Reading mutations in a minibinder against a polyketide cyclase

The target is a polyketide cyclase from Roseobacteraceae.

Target sequence: MRHPLSQACHAGKPHGQGARQFARFQGVPHQCRLQVRERVVKRTLTFRHVYPVDPDRLFELVTDLDTLEAVTKPWMRFDHLPSGPVREGQVIDVDMSLFGLFPARPYKIVVTKCAGSQHVMTSDETGMGSHLVHMLEVHPSGEGSAELVDRIEVEAGWAAPLVAMWLWLTHRWRHHVRLRLLRRLAEQPE

Starting binder sequence: QKKEDLIERAKEILELFEDAMEYFFDDDDYFEDDDGDNPEEFKKNMKKFMKFIKKALQAFIKKQAQ

Predicted complex (target, then binder):
Amino acid sequence: MRHPLSQACHAGKPHGQGARQFARFQGVPHQCRLQVRERVVKRTLTFRHVYPVDPDRLFELVTDLDTLEAVTKPWMRFDHLPSGPVREGQVIDVDMSLFGLFPARPYKIVVTKCAGSQHVMTSDETGMGSHLVHMLEVHPSGEGSAELVDRIEVEAGWAAPLVAMWLWLTHRWRHHVRLRLLRRLAEQPE
Amino acid sequence: QKKEDLIERAKEILELFEDAMEYFFDDDDYFEDDDGDNPEEFKKNMKKFMKFIKKALQAFIKKQAQ
């Protein structure tokens, strides 16, 4: 059910902390601290970046694991990362080392949706004390251009602000690397 | 040899942070955080965070070189 449903933010409409107003989920119904629960520790970050390629090419670029490795490698090293385009249902179990300096730790990526005709991909990422639901969309953005939208739901408890800063940094880095890659390809058209 | 590889990797990461500081704060790329600080406060905190990481890496490199 829901504990999954935000297990971090809370224990659902029902559950175990209560006081005076009415019940909680696993315990005595009370309301005080639980009522503030609409403030879940889940944050949603949205990034939008425009690239000088058509939507099909952009989607192909951003859903290829070889490109993923290339744009994240300095910040994170993935051991045992598969190559090639992702596919729906793919389970990617890797060991991830921050900067390649710290001990590698398990990291799991599950591609829950990959609809190339709609330019949509969704994945669940678990590791490093966080759970991320990443929704990726590519939209046309005028002649020969496309917009990448990354929407990331972060569940990391007290660490959520740190994860947000990390995602900000890495997604801006990815954008700059992709632009450099695309510029080099445009300079070699023939 | 192992120690030299770690130092070299740390220097590469330090250069990465220096490049990031040069490029990322001059861009007005779209970013939204539905539960976070306003954009200016977030950017201010990001600068502090990155400077802290840079100092930690510099200290690591210096210690490993001894």
């Amino acid at each position: 059910m829901r504990h999954p449903l935000s297990q971090a933010c809370h224990a659902g409409k029902p559950h175990g902390q209560g006081a005076r107003q009415f019940a909680r989920f696993q315990g005595v119904p009370h309301q005080c601290r639980l009522q503030v629960r609409e403030r879940v520790v889940k944050r949603t970050l949205t990034f939008r970046h425009v690239y000088p390629v058509d939507p099909d090419r952009l989607f192909e670029l951003v859903t290829d694991l070889d490109t993923l490795e290339a744009v994240t490698k300095p910040w994170m090293r993935f051991d045992h990362l598969p190559s090639g385009p992702v596919r729906e249902g793919q389970v990617i179990d890797v060991d991830m080392s921050l900067f390649g300096l710290f001990p590698a730790r398990p990291y799991k990526i599950v591609v829950t949706k990959c609809a190339g005709s709609q330019h949509v991909m969704t994945s669940d990422e678990t590791g490093m004390g966080s759970h991320l639901v990443h929704m990726l969309e590519v939209h046309p953005s005028g002649e020969g251009s496309a917009e990448l939208v990354d929407r990331i739901e972060v569940e990391a408890g007290w660490a959520a602000p740190l994860v947000a800063m990390w995602l900000w940094l890495t997604h801006r880095w990815r954008h700059h690397v992709r632009l450099r890659l695309l510029r080099r390809l445009a300079e070699q058209p023939e | 040899q192992k120690k030299e590889d770690l130092i070299e990797r740390a220097k590469e990461i330090l250069e990465l942070f220096e490049d990031a500081m040069e490029y990322f704060f001059d861009d007005d790329d779209y970013f939204e955080d539905d539960d976070g600080d306003n954009p200016e406060e977030f950017k201010k905190n990001m600068k502090k965070f990155m400077k802290f990481i840079k100092k930690a890496l510099q200290a690591f490199i210096k210690k490993q070189a001894q």

No experiment stands behind the structures or binding outcomes here; all are computed predictions.

Q: The binder's E32 makes a backbone-to-backbone hydrogen bond with the target's T46. In your opinion, does E to D at position 32 push predicted affinity up or down?

A: Neither direction, it seems, so the starting design remains the current lead. D32 makes the same bond. Shortening the side chain probably matters little because the contact uses the main chain and the negative charge is preserved.

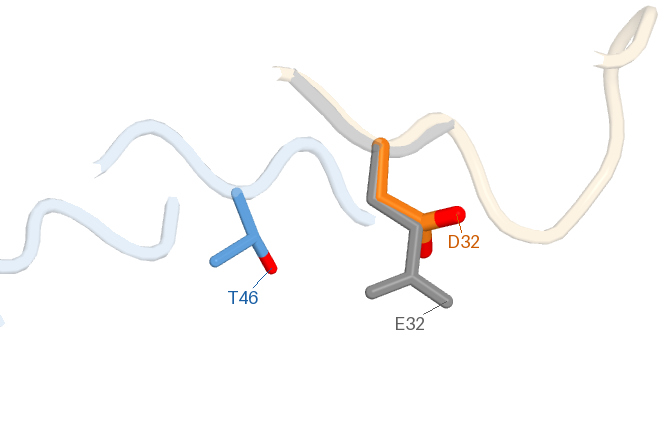
E to D at position 32 beside target T46, with the old side chain gray, the new one orange and target residues blue. Here and below, any dashes link polar atoms that lie close in one sampled model; the text follows the consensus of the predictions, so the two can differ.

Q: The binder's F60, in its second helix, only grazes target L101. How would F to Y at position 60 change the interaction?

A: Predicted binding stays about the same, and the mutation is set aside. Y60 has no lasting contact with the target, while binder M46 gains one with target L169. An added hydroxyl seems tolerable on this peripheral ring.

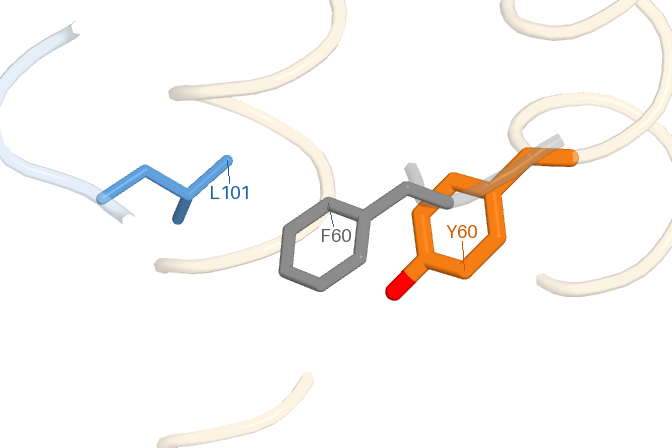
F to Y at position 60, with target L101.

Q: The binder's R9, in its first helix, rests against target L101. Briefly: R to M at position 9 and binding?

A: The mutation is predicted to impair it and is dropped. The mutant cannot be placed reliably on the target, so its contacts offer no explanation. Methionine lacks arginine's charge and hydrogen-bond donors, which may matter here.

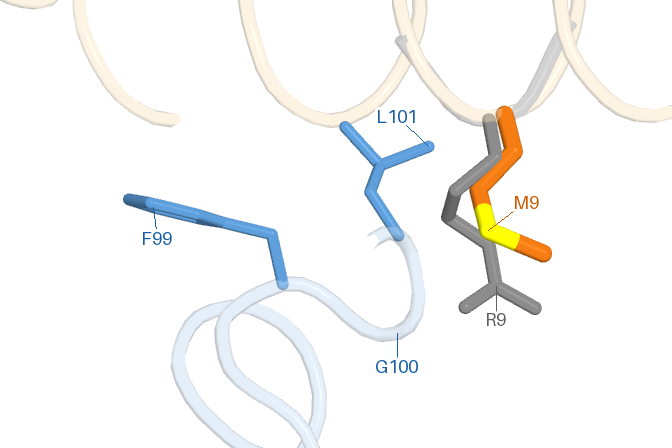
R to M at position 9, with the mutant overlaid on the earlier design's pose near target F99, G100 and L101.

Q: The binder's F17, in the first helix, touches target W75, F99 and L169. Is the mutant with F to L at position 17 worth synthesizing if my goal is tighter binding?

A: Yes, likely worth it: predicted binding improves, and this becomes the current lead. L17 touches only W75, but binder R9 now reaches target G100 and binder F60 settles against L101. A smaller hydrophobic side chain may let the helices sit more comfortably against that target loop.

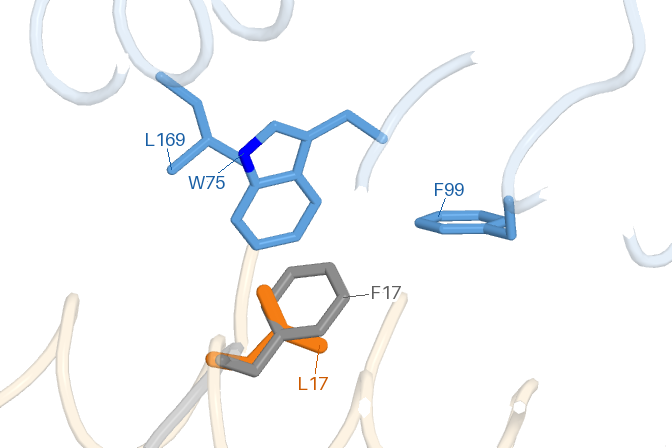
F to L at position 17, with target W75, F99 and L169.

Q: In the current lead, F49 of the second helix lies against target L162, M165 and W166. Does N in its place, F to N at position 49, improve binding?

A: No, predicted binding declines sharply, and F49 stays. N49 retains only M165. Despite small gains elsewhere, binder L6 and F60 lose target L101, and R9 loses G100. A short, polar amide is probably a poor cover for this hydrophobic patch.

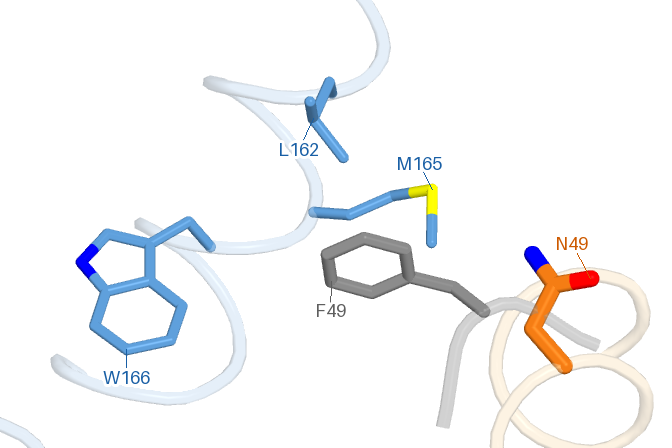
F to N at position 49, with target L162, M165 and W166.

Q: The binder's D33, on its short strand, touches target R43 and L45 and forms a salt bridge with R43. Would you expect D to E at position 33 to move affinity up or down?

A: Down, by prediction, so D33 stays. E33 keeps the salt bridge and the L45 contact but no longer nestles against R43, and neighboring binder D34 loses a hydrogen bond to the target's T44 backbone. The extra methylene may disturb a closely fitted stretch, even with the charge intact.

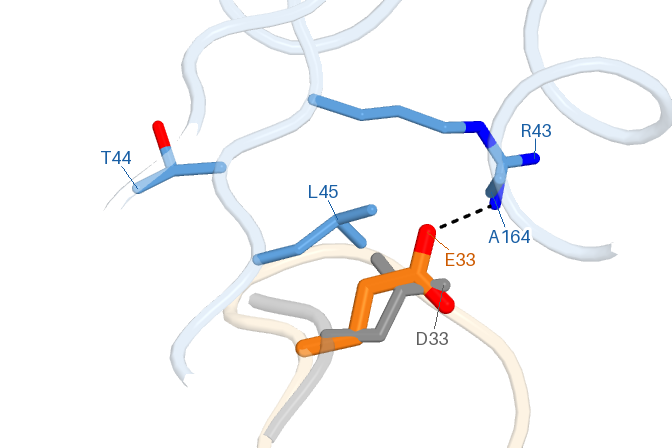
D to E at position 33, with target R43, T44, L45 and A164.

Q: The binder's F49 contacts target L162, M165 and W166. What would F to K at position 49 do to the interaction?

A: It is predicted to weaken it greatly, and the current lead stands. K49 touches only M165, and the same contacts with target G100 and L101 vanish as with asparagine. Lysine's flexible, charged chain presumably cannot replace a flat nonpolar ring.

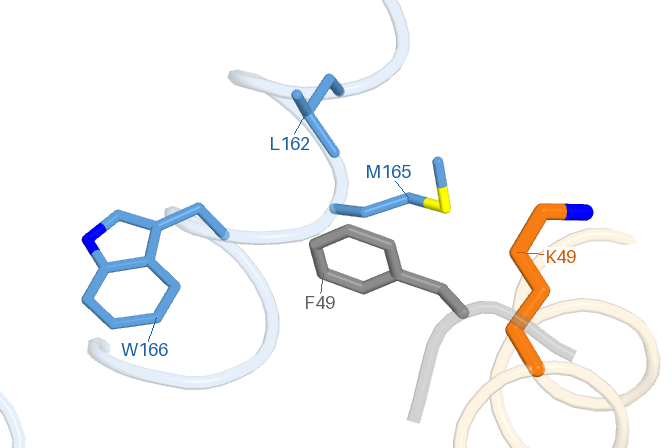
F to K at position 49, with target L162, M165 and W166.

Q: In the current lead, F60 leans on target L101. In brief: F to I at position 60 and binding?

A: Modelled binding suffers, so F60 is retained. I60 touches target F102 instead, and binder R9 loses G100. Since tyrosine was tolerated in the starting design, an aromatic ring may suit this spot better than a shorter, branched side chain.

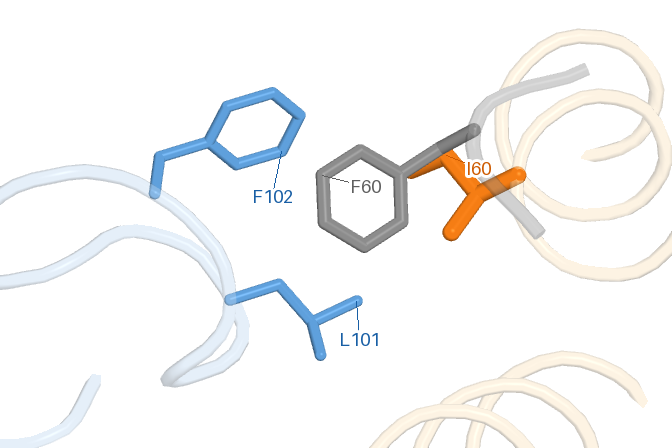
F to I at position 60, with target L101 and F102.

Q: The binder's L57, in the second helix, just brushes target L101. For tighter binding, is L to Y at position 57 worth making?

A: No, it is predicted to bind worse and is not kept. Y57 does reach target F99 and L101, but binder F49 loses W166, and binder D27 and D29 lose their salt bridges with target R172. The larger ring may gain its local contacts by shifting the rest of the binder.

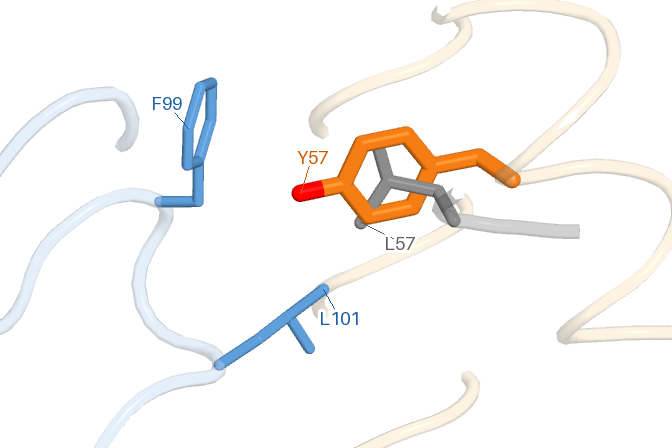
L to Y at position 57, with target F99 and L101.

Q: The binder's F49 sits against target L162, M165 and W166. Compared with the current lead, does F to Y at position 49 give improved binding?

A: No, computed binding falls steeply, and phenylalanine stays. Y49, like asparagine and lysine, holds only M165. All three bring a polar group, which suggests that this site needs a fully nonpolar side chain and that an aromatic ring alone is not enough.

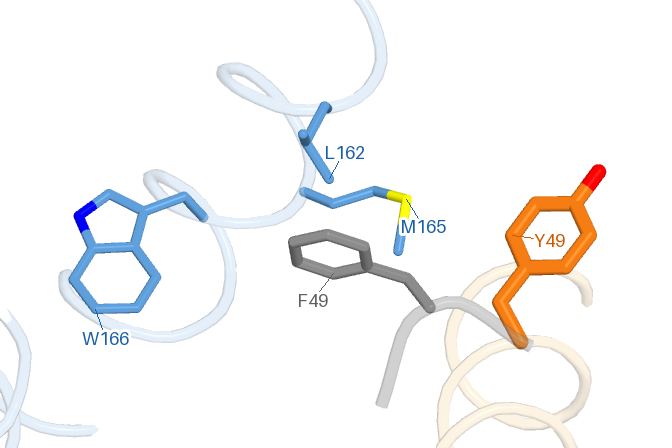
F to Y at position 49, with target L162, M165 and W166.

Q: The binder's M46, in the second helix, touches target M165 and W168. What is your view: does M to Q at position 46 send affinity up or down?

A: Up, and by a large predicted margin. This mutant, which also carries L17, becomes the current lead. Q46 keeps both contacts and adds a hydrogen bond to the backbone of M165. Binder F24 gains target H176 and L57 gains F99, although the D27 and D29 salt bridges to R172 disappear. Glutamine has roughly methionine's reach, so it probably preserves the fit while its amide anchors the helix.

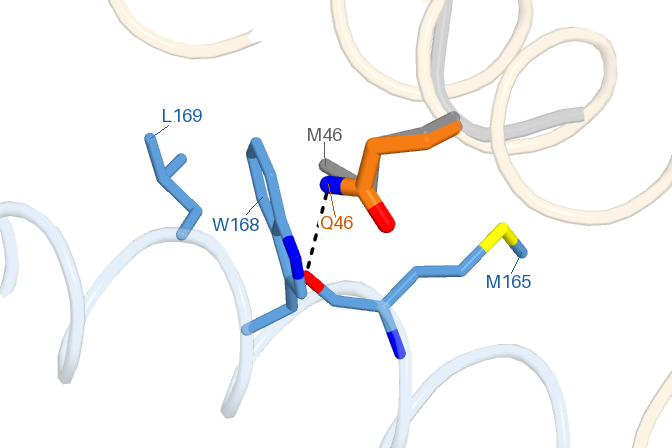
M to Q at position 46, with target M165, W168 and L169.

Q: The binder's D33 lies against target R43 and L45, pairing its charge with R43. How would D to Y at position 33 affect the interaction?

A: The prediction is that it weakens it, so the mutation is dropped. Y33 touches target R43, L45 and A164, but a hydrogen bond to R43 replaces the salt bridge, and binder Q46 loses its bond to M165. With glutamate also faring worse, the position seems to favor aspartate's compact size, probably along with its charge.

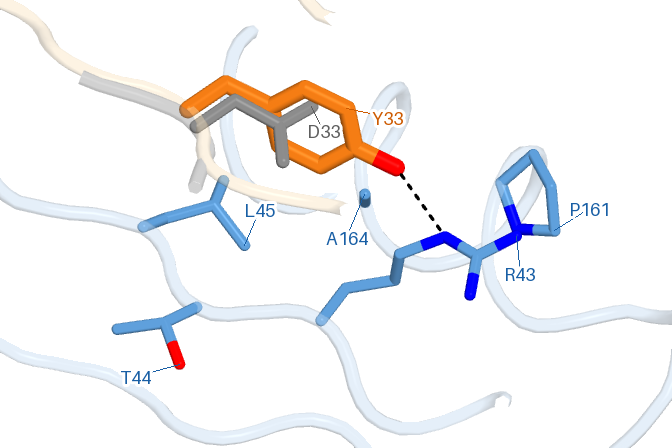
D to Y at position 33, with target R43, T44, L45, P161 and A164.

Q: The binder's D26, at the end of the first helix, has no consistent target contact. Briefly: D to T at position 26 and binding?

A: Predicted binding is impaired, and D26 stays. T26 hydrogen-bonds to target R172, which also engages binder Y23 and D28. However, binder Q46 and R9 lose their bonds to the backbones of target M165 and K73, and F42 loses W168. The new links to R172 may draw the binder away from more useful ones.

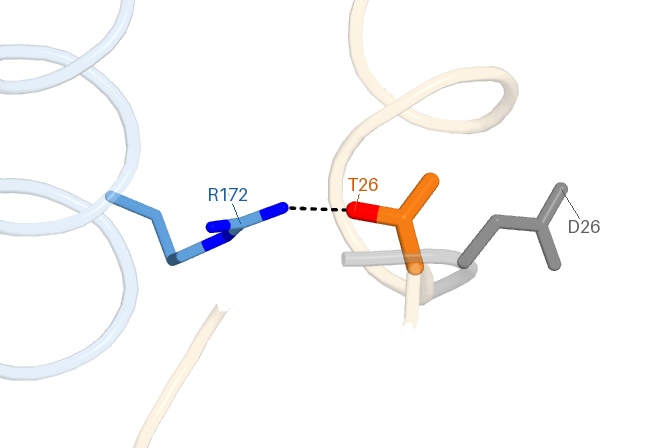
D to T at position 26, with the earlier binder overlaid on the new pose near target R172.

Q: The binder's F42, early in the second helix, rests on target M165 and W168. Is F to D at position 42 worth synthesizing for tighter binding?

A: No, it is expected to bind far worse, and F42 is kept. D42 makes no stable contact, the Q46 hydrogen bond goes, and binder I53 loses target W166. A small, charged side chain likely leaves this hydrophobic surface uncovered.

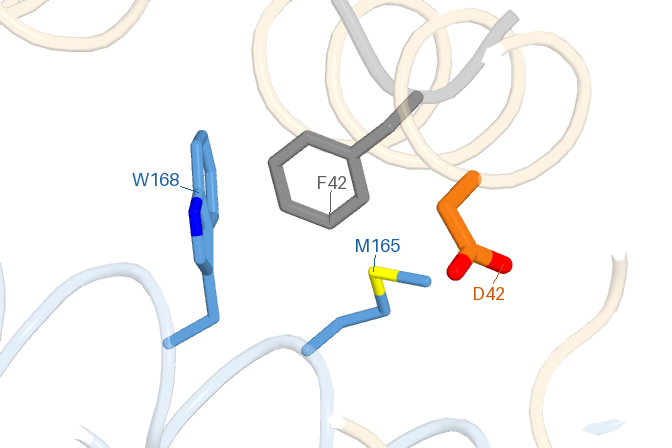
F to D at position 42, with target M165 and W168.

Q: The binder's E32 pairs with target T46 through their backbones. Could you tell me whether E to H at position 32 improves on the current lead?

A: No, modelled binding declines, so E32 remains. H32 keeps the backbone bond, and the local contacts do not explain the drop. Farther away, the Q46 bond to M165, the R9 bond to K73 and the F42 contact with W168 are lost. Aspartate was tolerated earlier, so negative charge may be useful here.

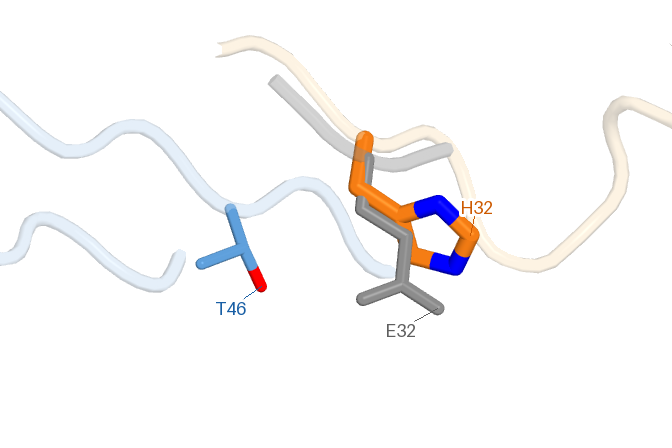
E to H at position 32, with target T46.

Q: The binder's I13, in the first helix, touches target W75 and F99. Do you think I to T at position 13 pushes affinity up or down?

A: Neither, according to the prediction, and the current lead is unchanged. T13 keeps both contacts and adds target P74, while binder R9 trades its backbone partners K73 and F99 for G100. Threonine branches at the beta carbon as isoleucine does, which may preserve the fit.

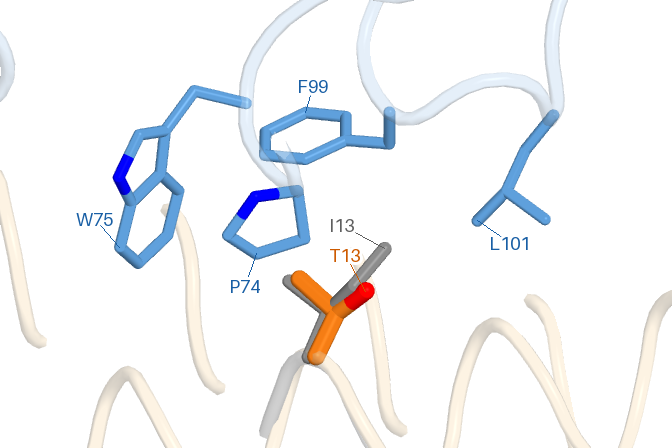
I to T at position 13, with target P74, W75, F99 and L101.

Q: The binder's D34, just past its strand, touches target T44 and hydrogen-bonds to that residue's backbone through both main chain and side chain. How would D to E at position 34 alter the interaction?

A: It would weaken it, as modelled, so D34 stays. E34 keeps the main-chain bond but loses the side-chain one, and the Q46 bond to M165 also goes. The longer side chain probably overshoots the position that aspartate reaches.

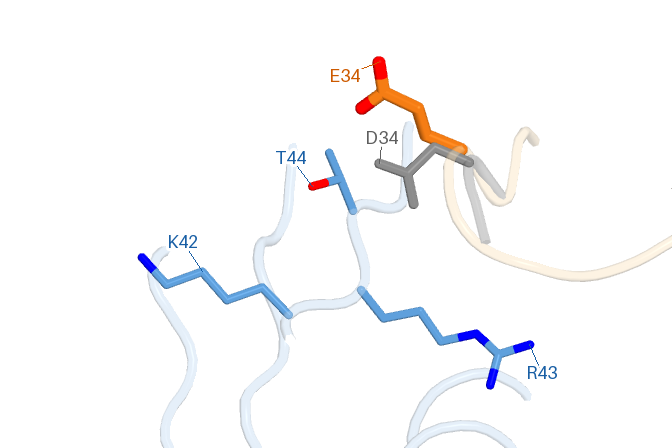
D to E at position 34, with target K42, R43 and T44.

Q: The binder's I13 sits against target W75 and F99. In short: I to L at position 13 and binding?

A: It is predicted to impair it, and I13 is retained. L13 adds target P74 and L101, yet the second helix loses the Q46 bond to M165, the F42 contact with W168 and the I53 contact with W166. Given that threonine was tolerated, branching shape seems to matter more here than hydrophobicity alone.

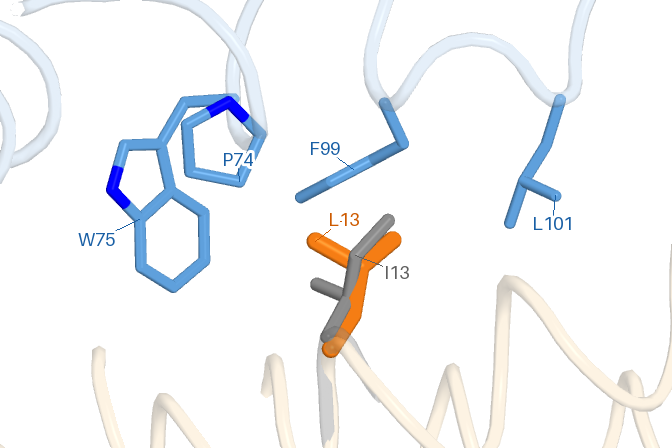
I to L at position 13, with target P74, W75, F99 and L101.

The best design overall carries F to L at position 17 and M to Q at position 46. It is predicted to bind far better than the starting design, with a confidently modelled interface.

Final binder sequence: QKKEDLIERAKEILELLEDAMEYFFDDDDYFEDDDGDNPEEFKKNQKKFMKFIKKALQAFIKKQAQ

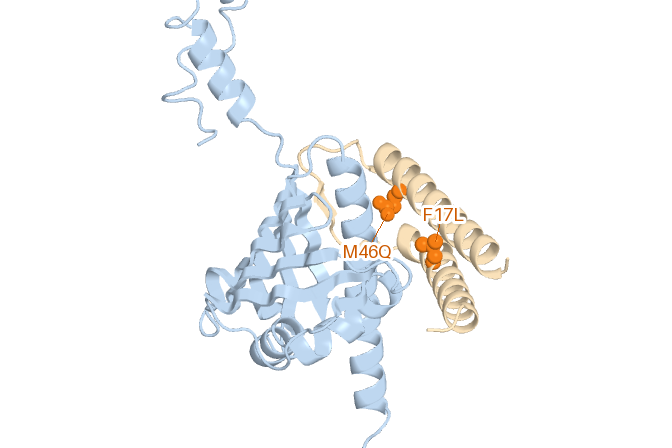
The whole final complex, with the target pale blue, the binder pale orange and side chains that differ from the start shown as orange spheres.

Along the target's helical surface from L162 to W168, the predictions favor phenylalanine at binder positions 42 and 49, with glutamine at 46 bonding to the M165 backbone. Binder F24, F25 and F31 also cover W168, though they are untested. Near target W75 and the F99 to F102 loop, the predictions favor leucine over phenylalanine at 17, a beta-branched residue at 13, arginine at 9, leucine over tyrosine at 57 and an aromatic ring at 60. Along the target strand from R43 to T46, they favor backbone pairing, an acidic residue at 32 and short aspartates at 33 and 34.

The predictions argue most strongly against polar or charged replacements at 42 and 49, even tyrosine at 49. They also discourage lengthening either aspartate, or adding local contacts at the expense of the second helix's hold on M165, W166 and W168.